The target is a bacterial NADPH-dependent FMN reductase.

Target sequence: MSLQVTIIATTNGNNLKLAELIKSVCEELQYEIDFINLEDQDLPLYTPTQEKGGIPEKAIQITETLIKNDLMIFVAPEYNGSIPPVLNNMVAWVSRAGEDWRQAFNNKMAVVATHSGGGGLKVCRHMREQLEHLGTFVHPRPILTNFGKEFNLDSAKETLSSFKKLIG

Starting minibinder sequence: DDDDDDDEDDDEDREELKKELREAREELEKLMKRAKKIEDAEKAEEISFEAEMLKRFLKNAPRKGGKNMKKAAKFAKLNLDVLREDLR

In silico complex, binder last:
């Protein structure tokens, strides 16, 4: 049975291009892919007041996709050494949409990825820390690109294919 | 503090899995010592990141519950192999 993967692209531009490259590797590995670009979801900013109006339908749909799939791949720029607001906002809504705050993340597997104007390791660390707080098994090797480091197909394929051995 | 005794019938399997995770922590410490000797600054930083992230995972793995210890042990072993390869 092939792996089911959610790829979360967060912003247009270079990180969307990176997400599409990662999608191509997943297709080569014959994974089943749900591709979600957060710029297309139009999620309102999470606040407790907004939550009183109900969970947005798009947040429910993202949550259901994450729950059903085995592997999550988060592709995000490095904004101010950290996670872009759109990703934090999606995580905030998803943590409210499940049966409990960790349902979409707990015991799932993940890879973090970035195309960064800087080094990129800071955003990868922050994404890893948030996912681990939510109970996710995050691969130690990020898929990291920056202006001095181009996308490495062989390395990405090795990282992404490693999950086949965990499913079995 | 997370309790991970969710199936009493698997006590021997659970102890074997705990041993595997302990051995993985010991192997990671050896690999981290090798990583400190890397002279290429960019490679050293990337490998140090990989090792530190795996170290955090291994420290927290018993808290994720007993039913998931088999997955955690497989994940640890696989990713030690990846780190070992990156060190070559």
């Amino acid at each position: 049975m092939s792996l089911q993967v959610t790829i979360i692209a967060t912003t247009n531009g270079n990180n969307l291009k990176l997400a599409e490259l990662i999608k191509s590797v997943c297709e080569e590995l014959q994974y089943e892919i749900d591709f979600i670009n957060l710029e297309d979801q139009d999620l309102p900013l999470y606040t407790p007041t907004q939550e009183k109006g109900g969970i947005p339908e798009k947040a429910i749909q993202i949550t259901e996709t994450l729950i059903k799939n085995d592997l999550m791949i988060f592709v995000a720029p490095e904004y101010n050494g950290s996670i872009p607001p759109v990703l934090n906002n999606m995580v905030a809504w998803v943590s409210r949409a499940g049966e409990d705050w960790r349902q979409a993340f707990n015991n799932k597997m993940a890879v973090v990825a970035t195309h960064s104007g800087g080094g990129g390791l800071k955003v990868c660390r922050h994404m890893r820390e948030q996912l681990e707080h939510l109970g996710t098994f995050v691969h130690p090797r990020p898929i990291l690109t920056n202006f001095g480091k181009e996308f490495n197909l062989d390395s990405a394929k090795e990282t992404l294919s490693s999950f086949k051995k965990l499913i079995g | 503090d997370d309790d991970d005794d969710d199936d009493e019938d698997d006590d021997e399997d659970r102890e074997e899995l705990k041993k595997e995770l302990r051995e993985a922590r010991e192997e990671l410490e050896k690999l981290m010592k090798r990583a400190k000797k890397i002279e290429d600054a960019e490679k050293a930083e990337e490998i140090s990141f990989e090792a530190e992230m795996l170290k955090r995972f291994l420290k927290n793995a018993p808290r994720k519950g007993g039913k998931n210890m088999k997955k955690a042990a497989k994940f640890a072993k696989l990713n030690l192999d990846v780190l070992r390869e990156d060190l070559r």

All structures and binding effects below are computed predictions, not measurements.

## Mutant 1

Phe49 to Val and Leu78 to Asn replace binder residues that rest on target Leu121, Cys124, Arg125 and Pro142, and on Ser162, Lys165 and Leu166, respectively. Against the parent, here the starting design, predicted binding is worse. No reliable complex emerges, plausibly because both edits remove hydrophobic surface.

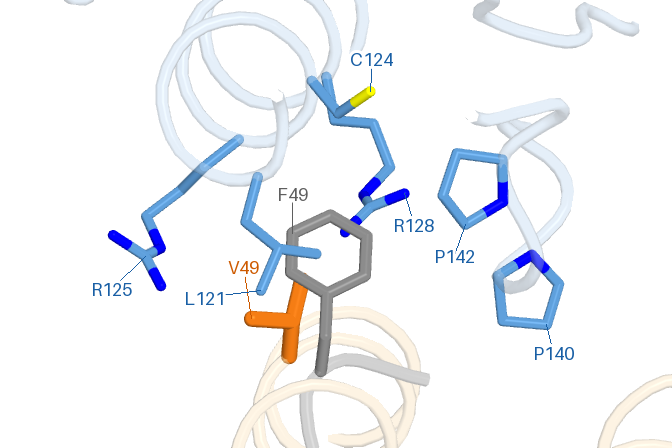
Phe49 to Val near target Leu121, Cys124 and Arg125, with the old side chain gray, the new orange and target residues blue. In every panel, a dashed line is a polar contact in that particular model; the description keeps to bonds found in a majority of the models.

## Mutant 2

Glu45 to Pro and Leu78 to Lys alter the residues touching target Leu121 and the Leu166 region. Calculations indicate that the pair disfavors complex formation. The binder's placement is uncertain; proline may disturb helix 2, and lysine may bury a charge.

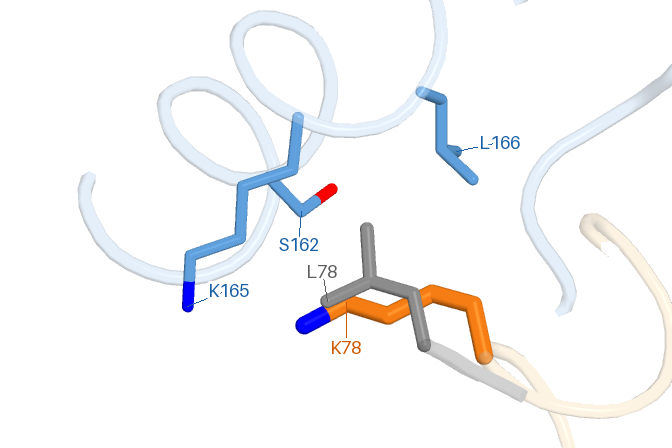
Leu78 to Lys beside target Ser162, Lys165 and Leu166.

## Mutant 3

Met53 to Leu accompanies Ala72 to Gly. The methionine contacts target Arg125, Arg128 and Pro140, and the alanine Phe137. Should both edits be made, recognition is predicted to improve greatly, and this mutant becomes the parent.

The binder shifts, setting Leu53 against target Arg128 and Glu129, Lys74 against Leu166 and Phe75 against Met109. Gly72 only grazes target Phe137 and may leave room for its ring, though neither edit is tested alone.

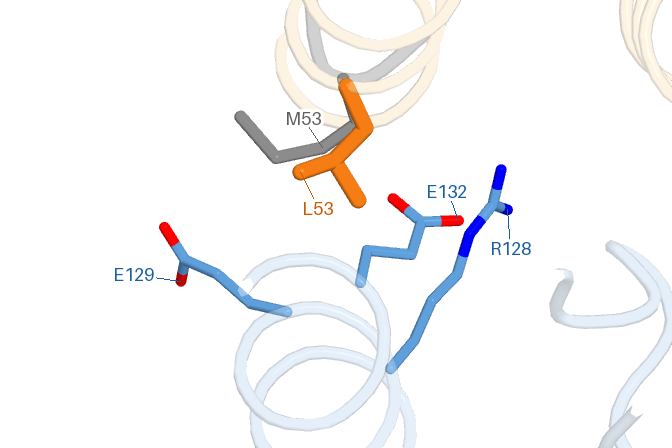
Met53 to Leu near target Arg128 and Glu129, with the old binder overlaid on the new pose.

## Mutant 4

The edits are Phe57 to Glu, Lys64 to Ile, Val82 to Ile and Glu85 to Gln. The first two positions contact target Phe137 and the others Arg141. Bearing these edits, the binder is expected to bind far less strongly. It repositions, both Phe137 contacts vanish, and Gln85 trades a salt bridge for a hydrogen bond. Uncovering the ring and losing the charge pair probably both contribute.

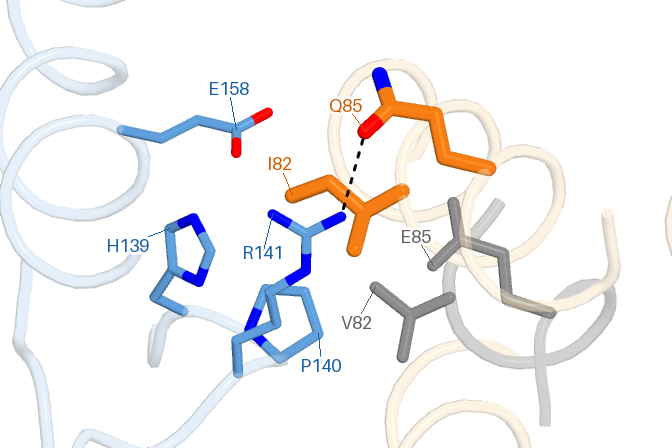
Val82 to Ile and Glu85 to Gln near target His139, Pro140 and Arg141.

## Mutant 5

Lys71 to Leu, Lys74 to Asn and Phe75 to Met change residues around target Phe137 and Leu166, while Arg88 to Gln changes one without a stable partner. Predicted binding is roughly preserved, and the parent stays. Leu71 gains target Met109 and Leu166, Asn74 bonds to the Leu166 backbone, and Met75 loses Met109, so gains and losses may cancel.

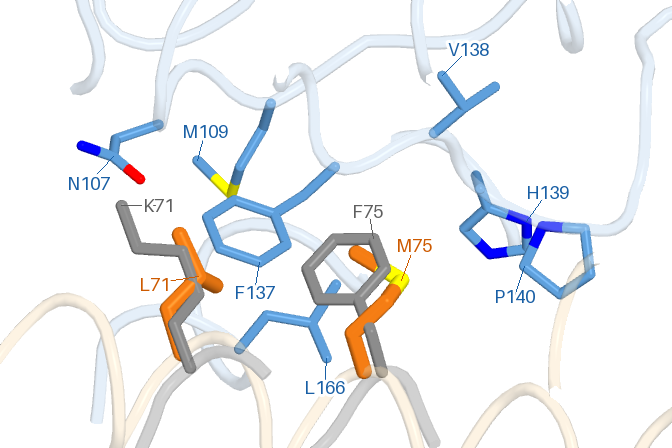
Phe75 to Met and Lys71 to Leu near target Met109, Phe137 and Leu166.

## Mutant 6

Glu45 to Asp changes a residue now without steady contact, and Lys74 to Asn one that hydrogen-bonds to the target Lys165 backbone. Relative to the parent, modelled binding is better, and both edits carry forward.

Asp45 forms a salt bridge with target Arg125, and Asn74 bonds to the backbone of both Lys165 and Leu166. The shorter side chains may position their polar groups more suitably, but their contributions cannot be separated.

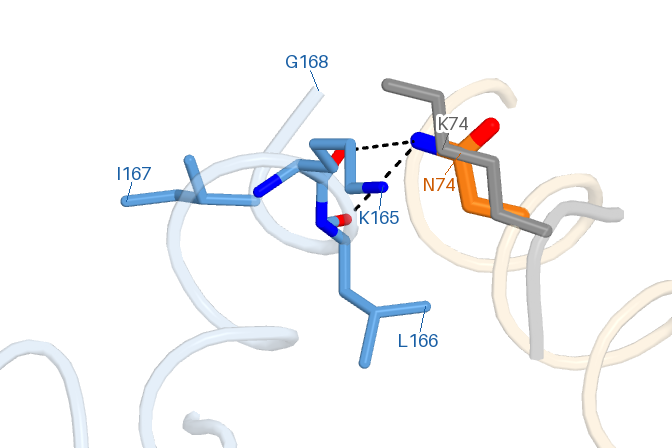
Lys74 to Asn beside target Lys165 and Leu166.

## Mutant 7

Phe49 to Asp, Phe57 to Trp, Lys71 to Asn and Asn74 to Phe affect contacts that include target Arg125, Phe137, Asn107 and Leu166, respectively. Calculations indicate that the set strongly disfavors association. No dependable arrangement results. Phenylalanine cannot make asparagine's side-chain hydrogen bonds, one of several possible causes.

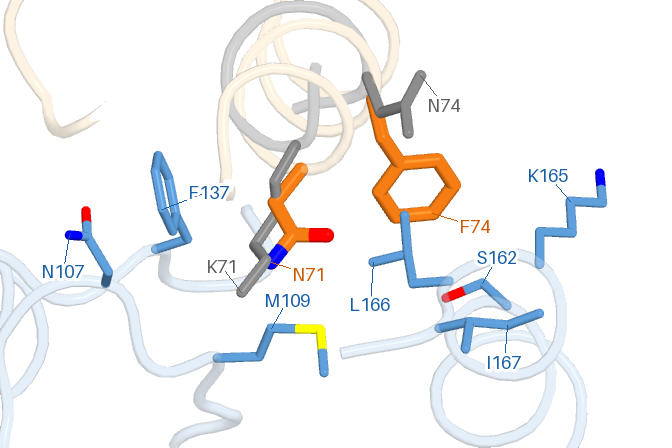
Lys71 to Asn and Asn74 to Phe near target Asn107, Phe137 and Leu166.

## Mutant 8

Glu42 to Gln and Ser48 to Ala alter helix 2 residues with no lasting target contact. With these edits, recognition is expected to continue about unaltered, and the parent is retained. Neither new residue engages the target, which likely explains the tolerance.

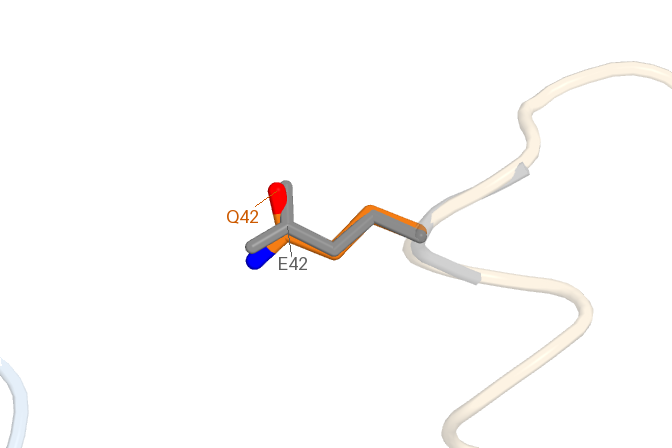
Glu42 to Gln, with no target residue close enough to draw.

## Mutant 9

Gly72 to Gln changes a residue grazing target Phe137, and Phe75 to Met one nestled among Met109, Phe137, Val138, Phe163 and Leu166. So edited, the binder is predicted to bind much more weakly. Gln72 lies against target Phe137, while Met75 gains His139 but loses Phe163 and Leu166. Since Met75 is tolerated alongside other edits in mutant 5, crowding at position 72 is a reasonable suspect.

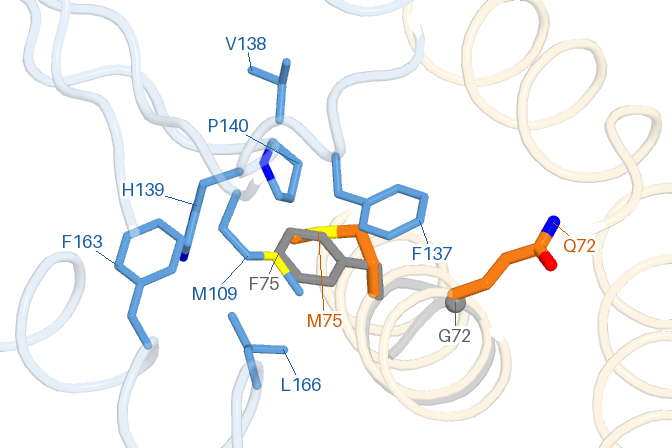
Phe75 to Met and Gly72 to Gln near target Phe137, Phe163 and Leu166.

## Mutant 10

Leu78 to Asn joins Asn79 to Ala. The leucine covers target His139, Pro140 and Leu166, and the asparagine hydrogen-bonds to Arg128. Computed binding is severely impaired. Asn78 keeps only target Leu166 and Ala79 only Pro140, suggesting costs in both packing and hydrogen bonding.

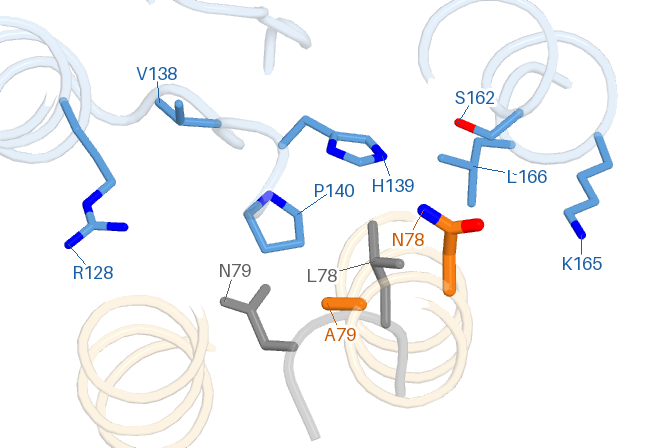
Leu78 to Asn and Asn79 to Ala near target Arg128, Pro140 and Leu166.

## Mutant 11

Phe57 to Trp and Asn68 to Ser replace residues leaning on target Phe137 and Asn107, respectively. The prediction is far worse than for the parent. No trustworthy complex is available to explain this, although tryptophan may be too bulky here.

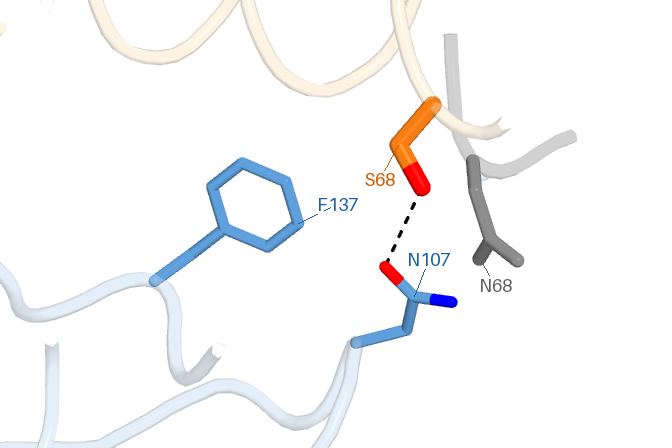
Asn68 to Ser beside target Asn107 and Phe137.

## Mutant 12

Leu53 to Asp, Lys71 to Leu, Asn74 to Ala and Leu78 to Tyr alter residues touching target Arg128, Phe137, Leu166 and Pro140, among others. By calculation, they heavily disfavor complex formation. The new contacts are unresolved; lost packing at position 53, lost hydrogen bonds at 74 or bulk at 78 could be responsible.

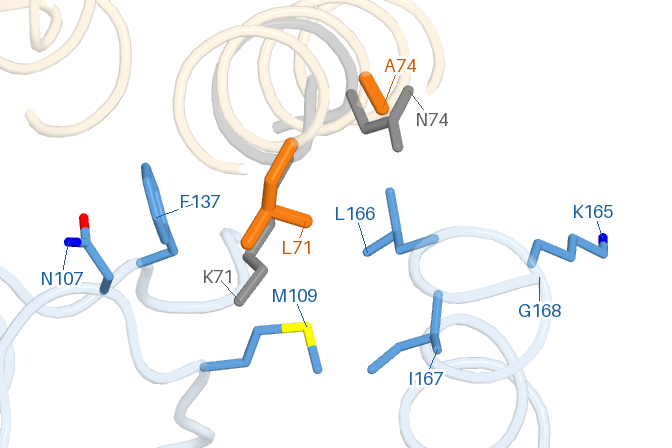
Lys71 to Leu and Asn74 to Ala near target Phe137, Lys165 and Leu166.

## Mutant 13

Glu46 to Asp changes a contact with target Leu121, and Leu78 to Trp those with His139, Pro140 and Leu166. Should both be made, modelled recognition deteriorates sharply. Asp46 takes over target Arg125 from Asp45, and Trp78 exchanges target Leu166 for Ser162 and Phe163. The large ring may fit poorly despite its reach.

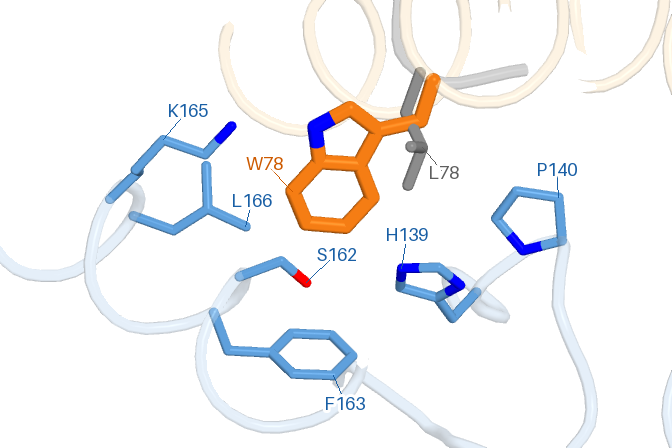
Leu78 to Trp near target His139, Pro140 and Phe163.

## Mutant 14

Asp45 to Pro, Glu46 to Asp and Phe49 to Pro change residues facing target Leu121 and Arg125, while Phe75 to Leu changes the ring beside Met109 and Phe137. With these edits, the binder has far lower predicted affinity. It finds no well-defined position, perhaps because two prolines break helix 2.

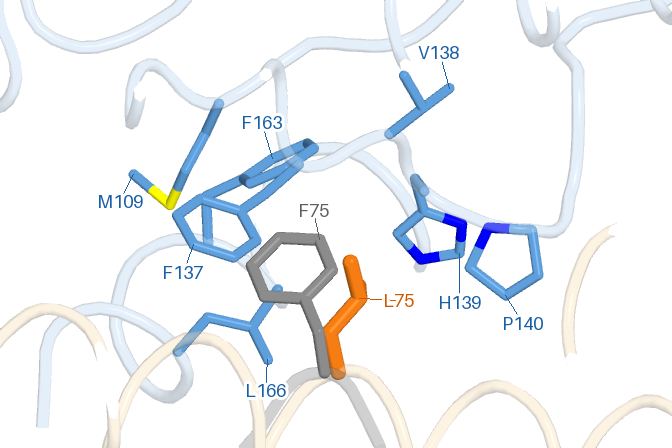
Phe75 to Leu near target Met109, Phe137 and Phe163.

## Mutant 15

Asp45 to Thr, Phe57 to Val, Lys71 to His and Leu78 to Asn replace partners of target Arg125, Phe137, Asn107 and Pro140, respectively. Binding is predicted to be greatly impaired. The geometry is uncertain, but removing a charge and two large hydrophobic groups probably weakens several sites together.

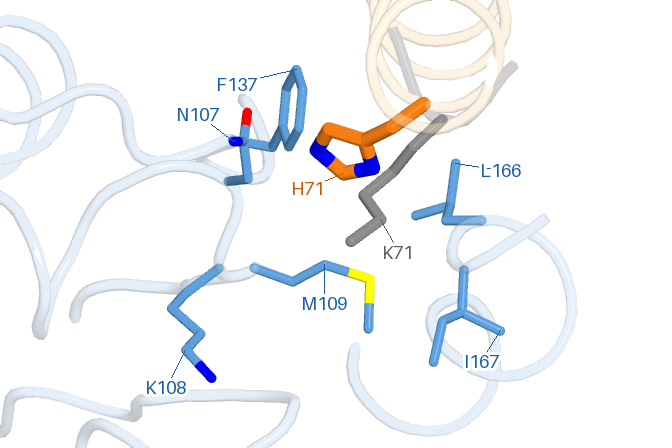
Lys71 to His near target Asn107 and Phe137, with the mutant overlaid on the parent's pose.

## Mutant 16

The edits are Glu39 to Lys, Glu46 to Asn, Gly65 to Lys and Lys71 to Leu. Loop positions 39 and 65 lack steady contacts, Glu46 touches target Leu121, and Lys71 meets target Phe137, Ile167 and the Asn107 backbone. Compared with the parent, predicted binding is better, and all four edits are kept.

Leu71 gives up a hydrogen bond and settles against target Met109, Phe137 and Leu166. Asn46 only brushes the target, and the new lysines remain unengaged. A nonpolar side chain on this nonpolar patch is a plausible explanation, though no mutant isolates it.

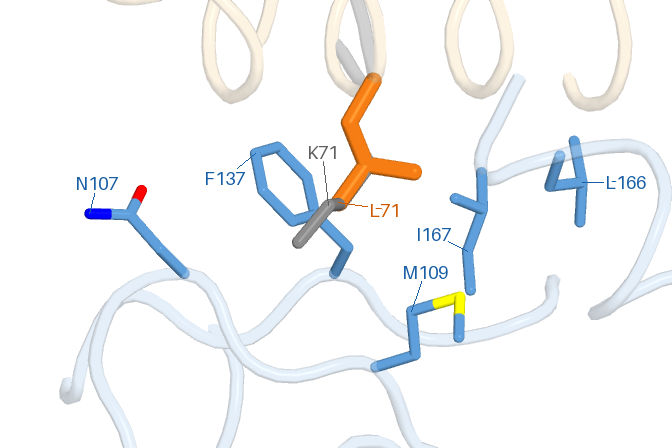
Lys71 to Leu near target Met109, Phe137 and Leu166.

## What the predictions favor

Mutant 16 is the best design overall, with far better predicted binding than the start. It also carries the edits of mutants 3 and 6.

Final sequence: DDDDDDDEDDDEDREELKKELREAREELEKLMKRAKKIKDAEKADNISFEAELLKRFLKNAPRKKGKNMKLGANFAKLNLDVLREDLR

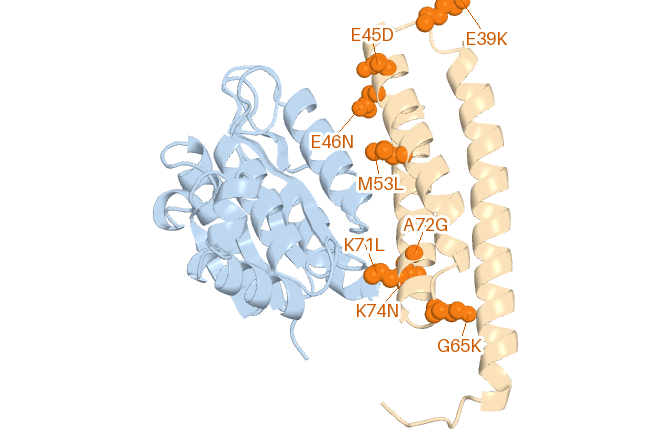
The final complex, with the target pale blue, the binder pale orange and side chains differing from the start as orange spheres.

The predictions favor hydrophobic cover for target Met109, Phe137, Pro140 and Leu166, supplied by binder Phe57, Leu71, Phe75, Leu78 and Val82, with a tiny residue at 72. Binder Phe49 and Leu53 add nonpolar packing against target Arg125 and Arg128.

Around this core, the favored design pairs acids with arginines: binder Asp45 with target Arg125, and Glu85 and Asp86 with Arg141. Binder Lys64, Asn74 and Asn79 hydrogen-bond to target Asn107, the Leu166 backbone and Arg128, respectively.

Judging from combined edits, the models disfavor prolines in helix 2, polar or large aromatic residues at 78, added bulk at 72, and the tested replacements of Phe49 and Phe57.